# Editing a nanobody against a staphylococcal pathogenicity island protein

The target was a pathogenicity island protein from Staphylococcus.

Target sequence: MNQQKLEILTLISYQLRKSVNDQYESYEHTVTENGKETTYQVNREQHLEEVMKWATQQLKNNFEIGE

Starting nanobody, numbered sequentially along the chain: QVQLVESGGGLVQPGGSLRLSCVASGFNPLLSKFYRAGWFRQAPGKEREGLSRIVSYGGDTTSYSDSVKGRFTISRDNAKNTVYLQMNSLKPEDTAVYYCARTFDVFASKSNMDYWGQGTQVTVSS

Folding the sequences together gives this model.
């Protein structure tokens, strides 16, 4: 496994563990569109869904995953 | 684990310049390219103020508070595990303890840093 793939897996692992451990009722998320930042609150379910979507996208972008 | 150490503070005259450094150690080197880092300051009796942020996911994105935009520049050198704050045109109101901070959390907002330095004093006085 090359260095770049190890770095991505390490980041994914870090974020998954942090999201499990950070057991809050509300999370602050920020999105940037066209140079504008918008900050909003999400509940834990929404936060975990976004983390899982992000993690899945990183795996698809950086690894050959069977379909 | 991760330790952040600021340096480069001191006494400077109004209109002068300083360059702060924040050296990171003890972190997982596999995360060296994927982090959010920022500079903050706190003057006695005031709330901590966020000054600048650099986000390093696939490229550097920087932002600045209105109070320092145009005068301060954040940058990084990942080979040295260091984040910098170049401070120009310093004013007496810039006098404070300056802190660097870092997180690897992709979803953290500007206020949720996991690792903090101990601070370096900057004093701008005649």
């Amino acid at each position: 496994m090359n260095q770049q793939k190890l770095e991505i897996l390490t980041l994914i692992s870090y974020q998954l563990r942090k999201s499990v451990n950070d057991q809050y009722e509300s999370y602050e998320h920020t999105v940037t569109e066209n140079g504008k930042e918008t900050t909003y609150q999400v509940n834990r379910e929404q936060h975990l869904e976004e983390v899982m979507k992000w993690a899945t996208q990183q795996l698809k972008n950086n690894f050959e995953i069977g379909e | 684990q991760v330790q952040l150490v600021e340096s480069g503070g001191g006494l400077v005259q109004p209109g002068g310049s300083l360059r702060l450094s924040c050296v990171a150690s003890g972190f997982n080197p596999l995360l060296s390219k994927f982090y959010r880092a920022g500079w903050f300051r706190q003057a006695p009796g005031k709330e901590r103020e966020g000054l600048s942020r650099i986000v390093s996911y696939g490229g550097d994105t920087t932002s600045y508070s209105d109070s320092v935009k145009g005068r301060f520049t954040i940058s990084r050198d990942n080979a040295k595990n260091t984040v910098y704050l170049q401070m120009n045109s310093l004013k007496p109101e810039d006098t404070a303890v300056y802190y660097c901070a870092r997180t690897f959390d992709v979803f953290a907002s500007k206020s949720n840093m996991d690792y903090w330095g101990q601070g370096t004093q900057v004093t701008v006085s005649s």

All structures and binding outcomes here were computed predictions, and none was checked by experiment.

## 1. L30->F and Y115->I

In the starting nanobody, L30 in CDR1 lay against target helix residues L6 and T10, while Y115 in CDR3 grazed target Y14. Introducing L30->F and Y115->I gave a decline in predicted binding, so the starting design remained the parent sequence.

F30 additionally reached target Q3 and E7. I115 made no lasting contact, and binder D114 gained a hydrogen bond to target Y14. The wider contacts did not explain the decline, and neither edit could be blamed alone.

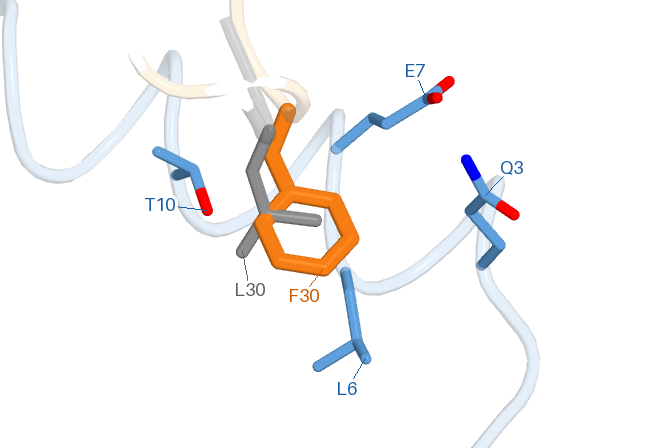
L30->F beside target Q3, L6, E7 and T10, with the old side chain gray, the new one orange and target residues blue. These views use one predicted model apiece and draw its polar contacts as dashes; the text goes by what most predictions agree on, which may be fewer bonds.

## 2. L30->N and F107->R

Binder L30 touched target L6 and T10, and F107 in CDR3 nestled among target Q15, H29, H47, E50, V51 and W54. The pair L30->N and F107->R was flagged for a possible loss of predicted affinity and was dropped.

The mutant could not be placed reliably on the target. Exchanging two hydrophobic side chains for polar ones probably removed useful packing.

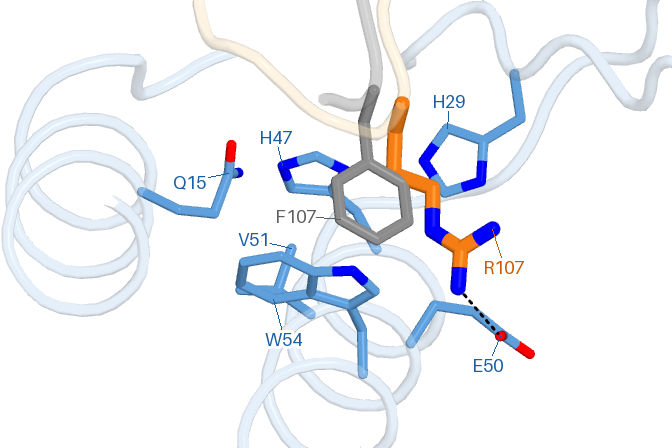
F107->R among target Q15, H29, H47, E50, V51 and W54.

## 3. F34->H, D105->Y, S109->V and Y115->W

F34 in CDR1 rested on target E7, I8 and L11. In CDR3, D105 hydrogen-bonded to target Q15 and formed a salt bridge with K18, though near the like-charged D22. Binder S109 hydrogen-bonded to target E28, and binder Y115 brushed target Y14. Following these four edits, the nanobody was expected to bind less tightly, and the parent sequence stayed.

No dependable binding geometry emerged. Lost polar bonds or added bulk may have contributed, but the effects could not be separated.

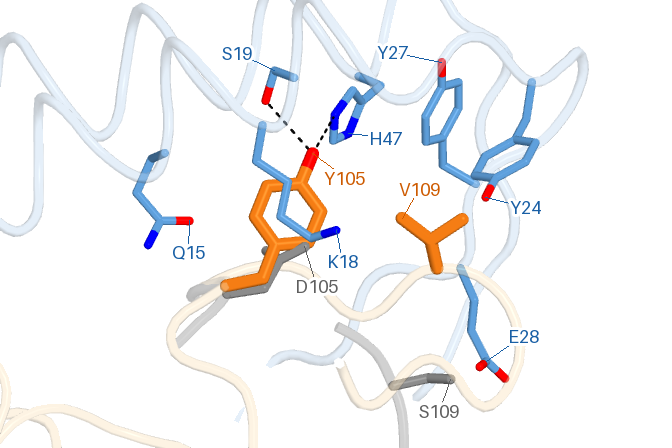
D105->Y and S109->V, with nearby target residues including Q15, K18, E28 and H47.

## 4. L30->H and F104->M

Binder L30 sat on target L6 and T10, and F104 in CDR3 leaned on target Y14. By the model's reckoning, the mutant with L30->H and F104->M was a stronger binder, and it became the parent sequence.

H30 added target E7 to its contacts and M104 still met target Y14, while binder F34 lost target I8. A polar ring may have suited the partly polar patch around target E7, although either edit could have supplied the gain.

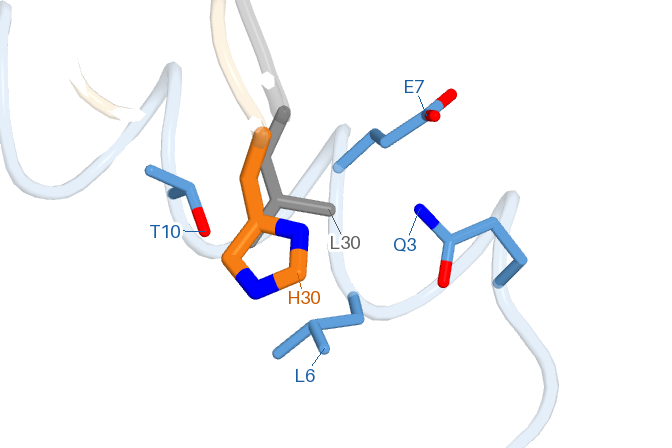
L30->H beside target Q3, L6, E7 and T10.

## 5. H30->L, M104->H, D105->F and K110->L

Binder H30 touched target L6, E7 and T10. In CDR3, M104 met target Y14, D105 bonded to target Q15 and K18 close to D22, and K110 had no steady partner. Making all four edits brought an improvement in predicted binding, and all were carried forward.

L30 returned to its original contacts and L110 stayed free. H104 kept target Y14 and added a backbone hydrogen bond to Q15. F105 gave up the salt bridge but packed against target K18, H29 and H47.

The neighboring binder residues also changed partners. V106 traded packing on target L11 for Q15, while F107 left target Q15 and H47, reached V31 and made a backbone-to-backbone hydrogen bond with T30. This reseating of CDR3, with relief of the repulsion near target D22, plausibly helped, though no single edit was isolated.

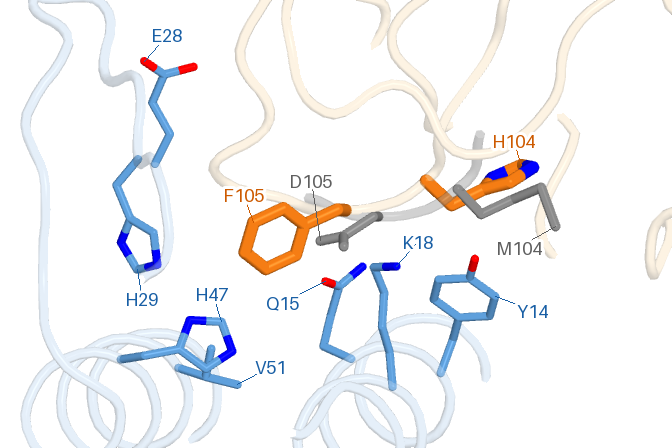
D105->F and M104->H, with target residues including Y14, Q15, K18, H29 and H47.

## 6. L30->P, F34->V, H104->F and Y115->F

In CDR1, L30 covered target L6 and T10, and F34 covered target L11. In CDR3, H104 engaged target Y14 and Q15, and Y115 skimmed target Y14. The prediction flagged these edits for a large possible loss of affinity, and none was kept.

The complex had no trustworthy arrangement. Proline may have distorted CDR1, and valine may have been too short to replace the ring at position 34.

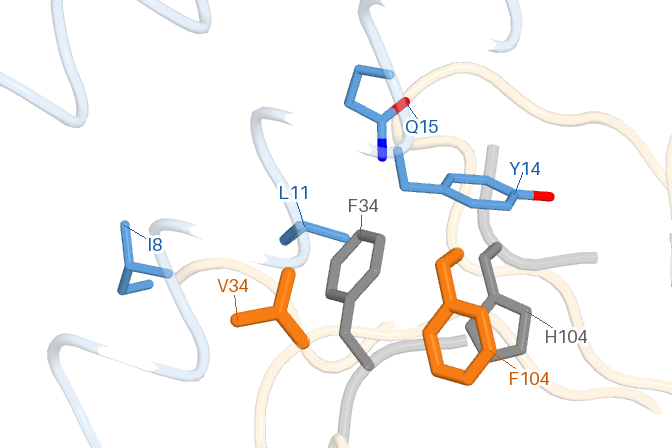
H104->F and F34->V near target I8, L11, Y14 and Q15.

## 7. L31->I and F107->R

L31 in CDR1 lay across target T10, L11 and Y14. Binder F107 contacted target H29, V31, E50, V51 and W54 and bonded to the T30 backbone. After L31->I and F107->R, the nanobody was predicted to bind far less tightly, so the parent sequence stood.

I31 kept the same partners. R107 formed a salt bridge with target E50 and still touched W54, but lost the ring's other contacts. The new charge pair probably could not repay the lost packing, although a cost from I31 was not excluded.

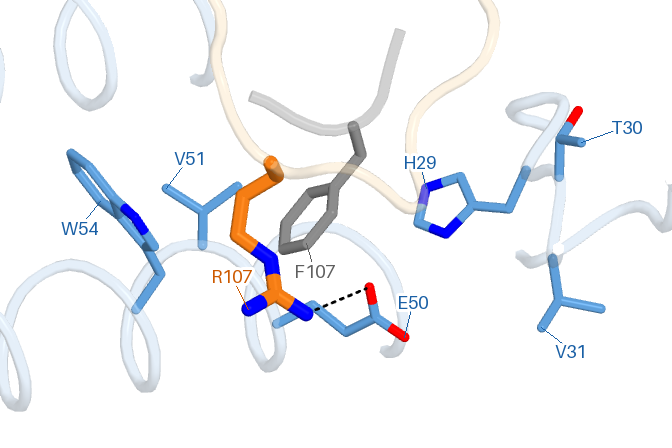
F107->R among target H29, T30, V31, E50, V51 and W54.

## 8. F105->D and S109->G

Binder F105 packed against target K18, H29 and H47, and binder S109 hydrogen-bonded to target E28. As modelled, the mutant with F105->D and S109->G was about as good a binder as the parent sequence, which was retained.

D105 recovered the salt bridge to target K18, along with its proximity to D22. Binder G109 and S111 both made backbone hydrogen bonds to target E28. A more flexible loop may have offset the loss of the ring.

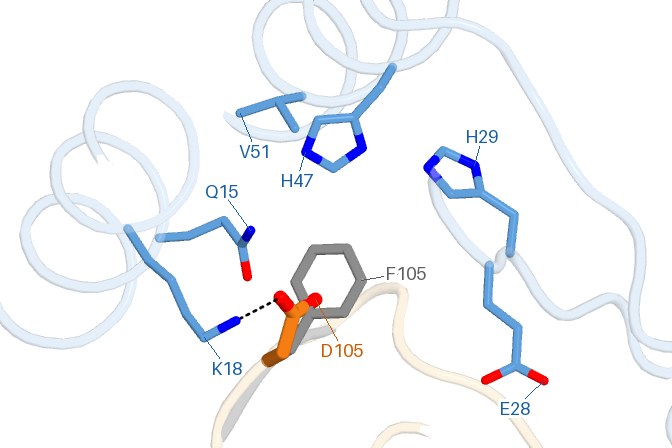
F105->D, with target residues including Q15, K18, H29 and H47.

## 9. L30->N, R36->L, R53->I and S109->L

In CDR1, L30 touched target L6 and T10, and R36 grazed target T30. R53 in CDR2 formed a salt bridge with target E37, and binder S109 bonded to target E28. Introducing the four edits produced a steep decline in predicted binding, and they were discarded.

The nanobody's placement was uncertain. Removing a hydrophobic contact, a charge pair and a hydrogen-bonding group together may have loosened several parts of the interface.

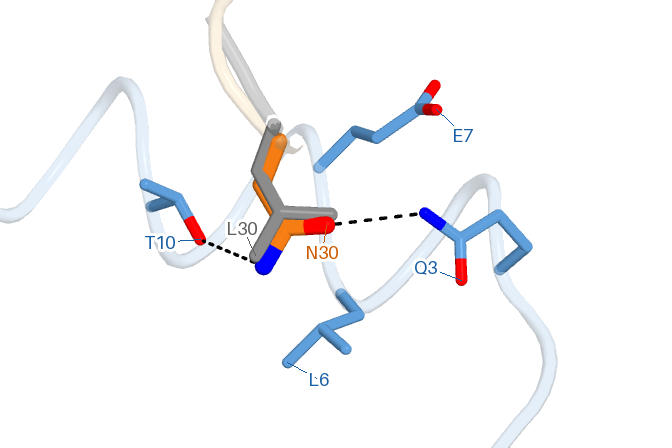
L30->N beside target Q3, L6, E7 and T10.

## 10. N28->M and F107->Y

N28 in CDR1 only brushed target T10, whereas binder F107 occupied the site lined by target H29, V31, E50, V51 and W54. The edits N28->M and F107->Y drew a flag for a large loss of predicted affinity and were not adopted.

No reliable complex was obtained. The site may have had no room or partner for tyrosine's hydroxyl, but M28 could also have been responsible.

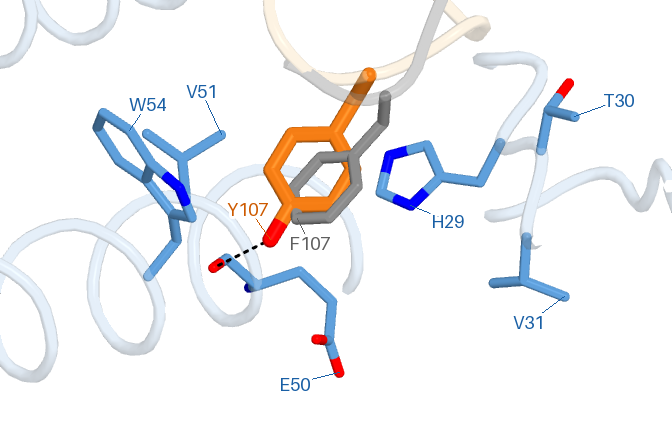
F107->Y among target H29, T30, V31, E50, V51 and W54.

## 11. S32->R

S32 in CDR1 had no persistent contact with the target. Following S32->R, the nanobody was expected to bind about as tightly as the parent sequence, which stayed in place.

R32 found no partner either, although binder K33 lost its packing against target E7. Position 32 probably lay outside the working interface.

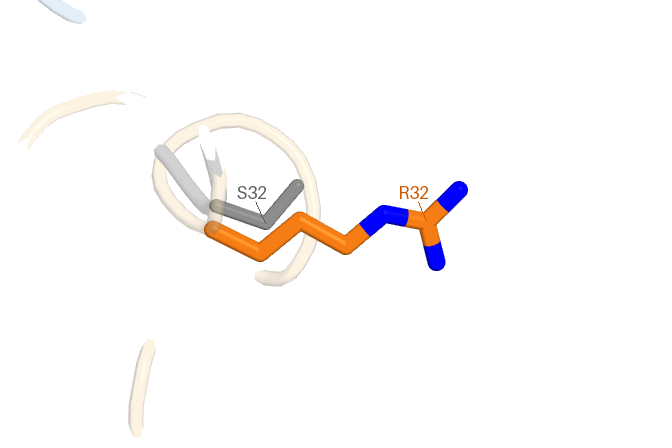
S32->R, with no target residue close enough to be drawn.

## 12. F34->V and A108->Q

Binder F34 rested on target L11, and A108 in CDR3 lightly touched target T30. In the model's estimate, F34->V with A108->Q made a much weaker binder, and the mutant was set aside.

Its binding geometry was unresolved. Both mutants containing V34 had fared very poorly, suggesting that target L11 needed a large partner, although neither tested that edit alone.

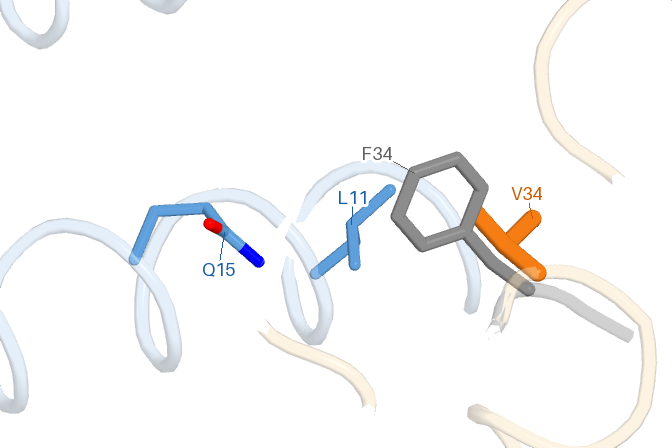
F34->V near target L11 and Q15.

## 13. F105->S

Binder F105 spanned target K18, H29 and H47. Introducing F105->S alone led to a decline in predicted binding, so phenylalanine stayed.

S105 hydrogen-bonded to target Q15 and touched K18, but reached neither histidine. Binder H104 lost its backbone bond, and binder F107 slipped from target T30 and V31 back to Q15 and H47. This single edit suggested that the ring both supplied packing and helped seat its neighbors.

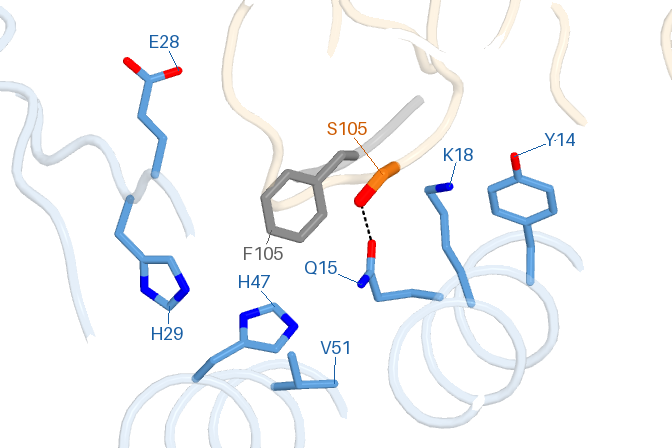
F105->S, with target residues including Q15, K18, H29 and H47.

## 14. V106->A

V106 in CDR3 packed against target Q15 and W54 and made a backbone hydrogen bond to Q15. The edit V106->A was flagged for a large drop in computed affinity and was rejected.

A106 held no steady contact. Binder F105 also lost target H29, and binder F107 lost target V31. New contacts, including some with target E37, did not compensate. Valine's two extra methyl groups apparently helped wedge the whole loop in place.

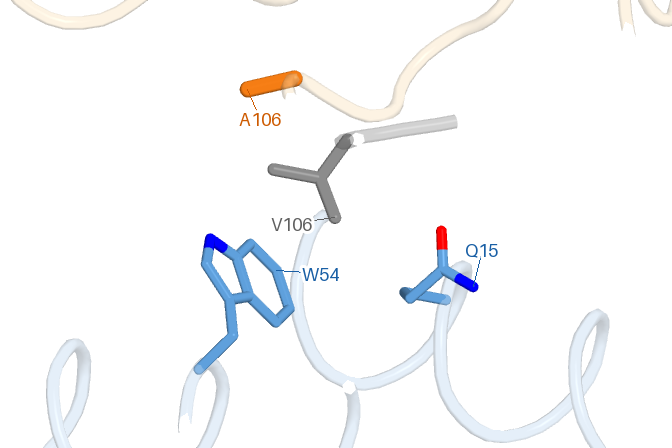
V106->A beside target Q15 and W54.

## 15. K33->G and F105->D

K33 in CDR1 formed a salt bridge with target E7, and binder F105 lay against target K18, H29 and H47. With K33->G and F105->D in place, the nanobody was predicted to bind less tightly, and the parent sequence was kept.

G33 lost touch with the target. D105 bonded to target Q15 and K18 but sat near D22, and the backbone bonds of binder H104 and F107 disappeared. Since D105 had been tolerated alongside G109, either the missing K33 salt bridge or the absence of that glycine might have made the difference.

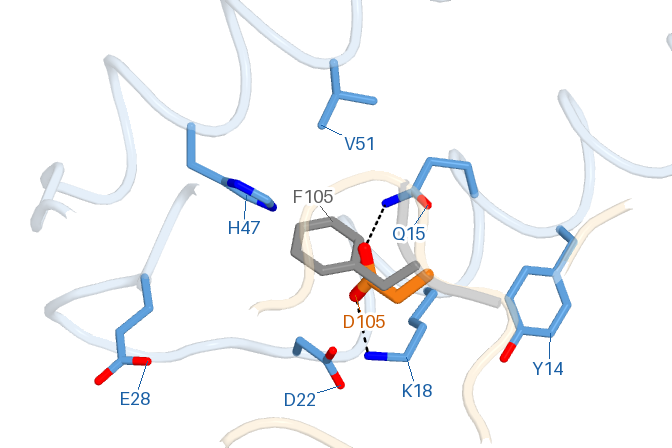
F105->D, with target residues including Q15, K18, D22 and H47.

## 16. R36->Q

R36 in CDR1 made only glancing contact with target T30. By the model's reckoning, the R36->Q mutant was a stronger binder, and it became the parent sequence.

Q36 had no stable partner on the target, and no other contact changed. The contacts therefore did not explain the gain.

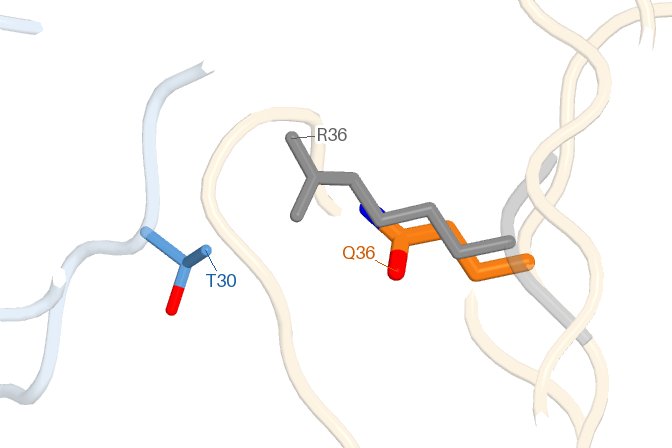
R36->Q near target T30.

## 17. H104->N and F105->D

Binder H104 touched target Y14 and made a backbone bond to Q15, while binder F105 covered target K18, H29 and H47. Putting in H104->N and F105->D lowered predicted binding, and neither was carried forward.

N104 kept only target Y14. D105 contacted target Q15 and K18 near D22, this time without a salt bridge. Binder F107 again lost target T30 and V31, so a less favorable seating of the loop was a likely cause.

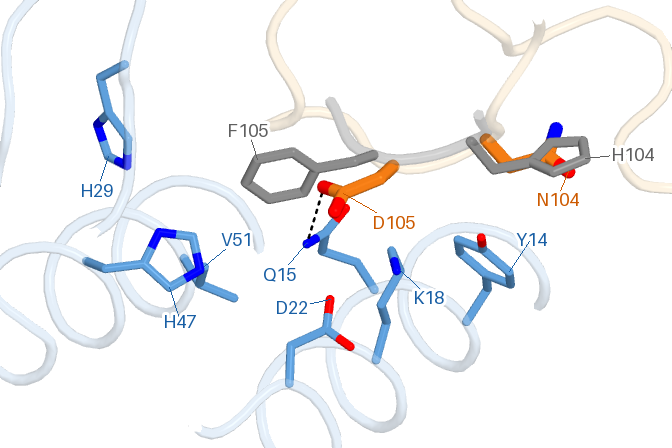
F105->D and H104->N, with target residues including Y14, Q15, K18 and D22.

## 18. L30->Y and N112->T

Binder L30 lay on target L6 and T10, and N112 in CDR3 hydrogen-bonded to the backbone of target E28. The pair L30->Y and N112->T was flagged for a possible gain in predicted affinity, and both entered the parent sequence.

Y30 added target E7 to its contacts, whereas T112 only grazed target E28. As with histidine earlier, a polar ring may have suited this stretch of helix, but the two edits were not tested separately.

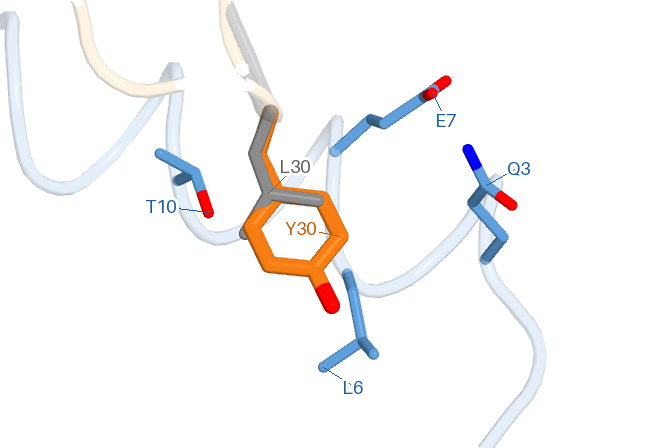
L30->Y beside target Q3, L6, E7 and T10.

## 19. V106->E and S111->Y

Binder V106 now sat among target L11, Q15 and W54, and S111 in CDR3 hydrogen-bonded to target E28. Following V106->E and S111->Y, the nanobody was expected to bind far less tightly, and both edits were dropped.

No convincing bound structure emerged. Burying a charge beside target L11 and W54 was probably costly, and the bulk of binder Y111 may have added to the penalty.

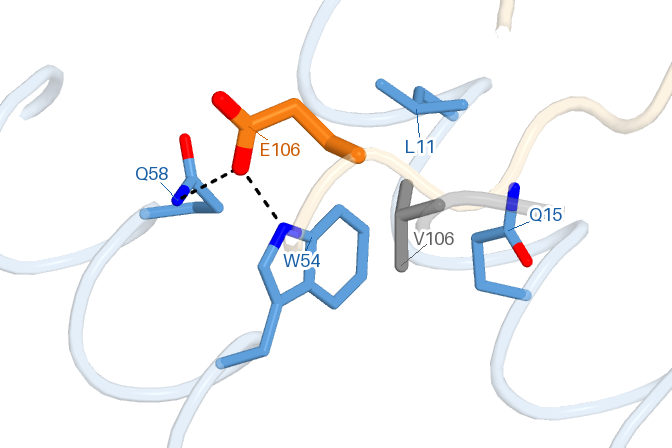
V106->E among target L11, Q15, W54 and Q58.

## The final design and what the predictions favored

The best design was mutant 18: QVQLVESGGGLVQPGGSLRLSCVASGFNPYLSKFYQAGWFRQAPGKEREGLSRIVSYGGDTTSYSDSVKGRFTISRDNAKNTVYLQMNSLKPEDTAVYYCARTHFVFASLSTMDYWGQGTQVTVSS

It differed from the start by L30->Y, R36->Q, F104->H, D105->F, K110->L and N112->T. Its predicted binding was far better, and its interface was modelled with confidence.

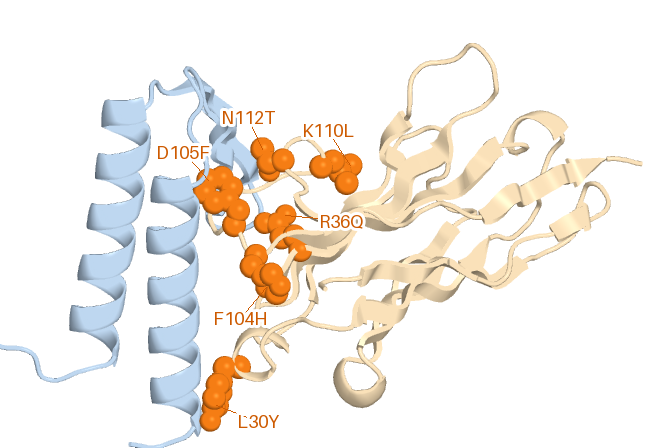
The final complex, with the target pale blue, the binder pale orange and side chains that differ from the start as orange spheres.

The predictions favored a hydrophobic run at binder positions 105 to 107. F105 covered target K18, H29 and H47 and outperformed serine. V106 fitted against target L11, Q15 and W54 and far outperformed alanine. F107 filled the site formed by target H29, V31, E50, V51 and W54, although its replacements were tested only alongside other edits. Backbone hydrogen bonds tied binder H104 and V106 to target Q15, and binder F107 to target T30.

In CDR1, the favored design laid large side chains, Y30, L31 and F34, along the target helix from L6 to Y14. Glutamine was preferred over arginine at binder position 36. Around this packing, binder K33, R53 and D114 paired with the opposite charges of target E7, E37 and K18, respectively. Binder S109 and S111 hydrogen-bonded to target E28, and binder Y115 to target Y14.

The predictions argued most directly against shrinking V106 or putting serine at 105. On the weaker evidence of combined edits, they also disfavored a charge at 106 or 107, tyrosine at 107, a smaller residue at 34, and removal of the K33 or R53 salt bridges.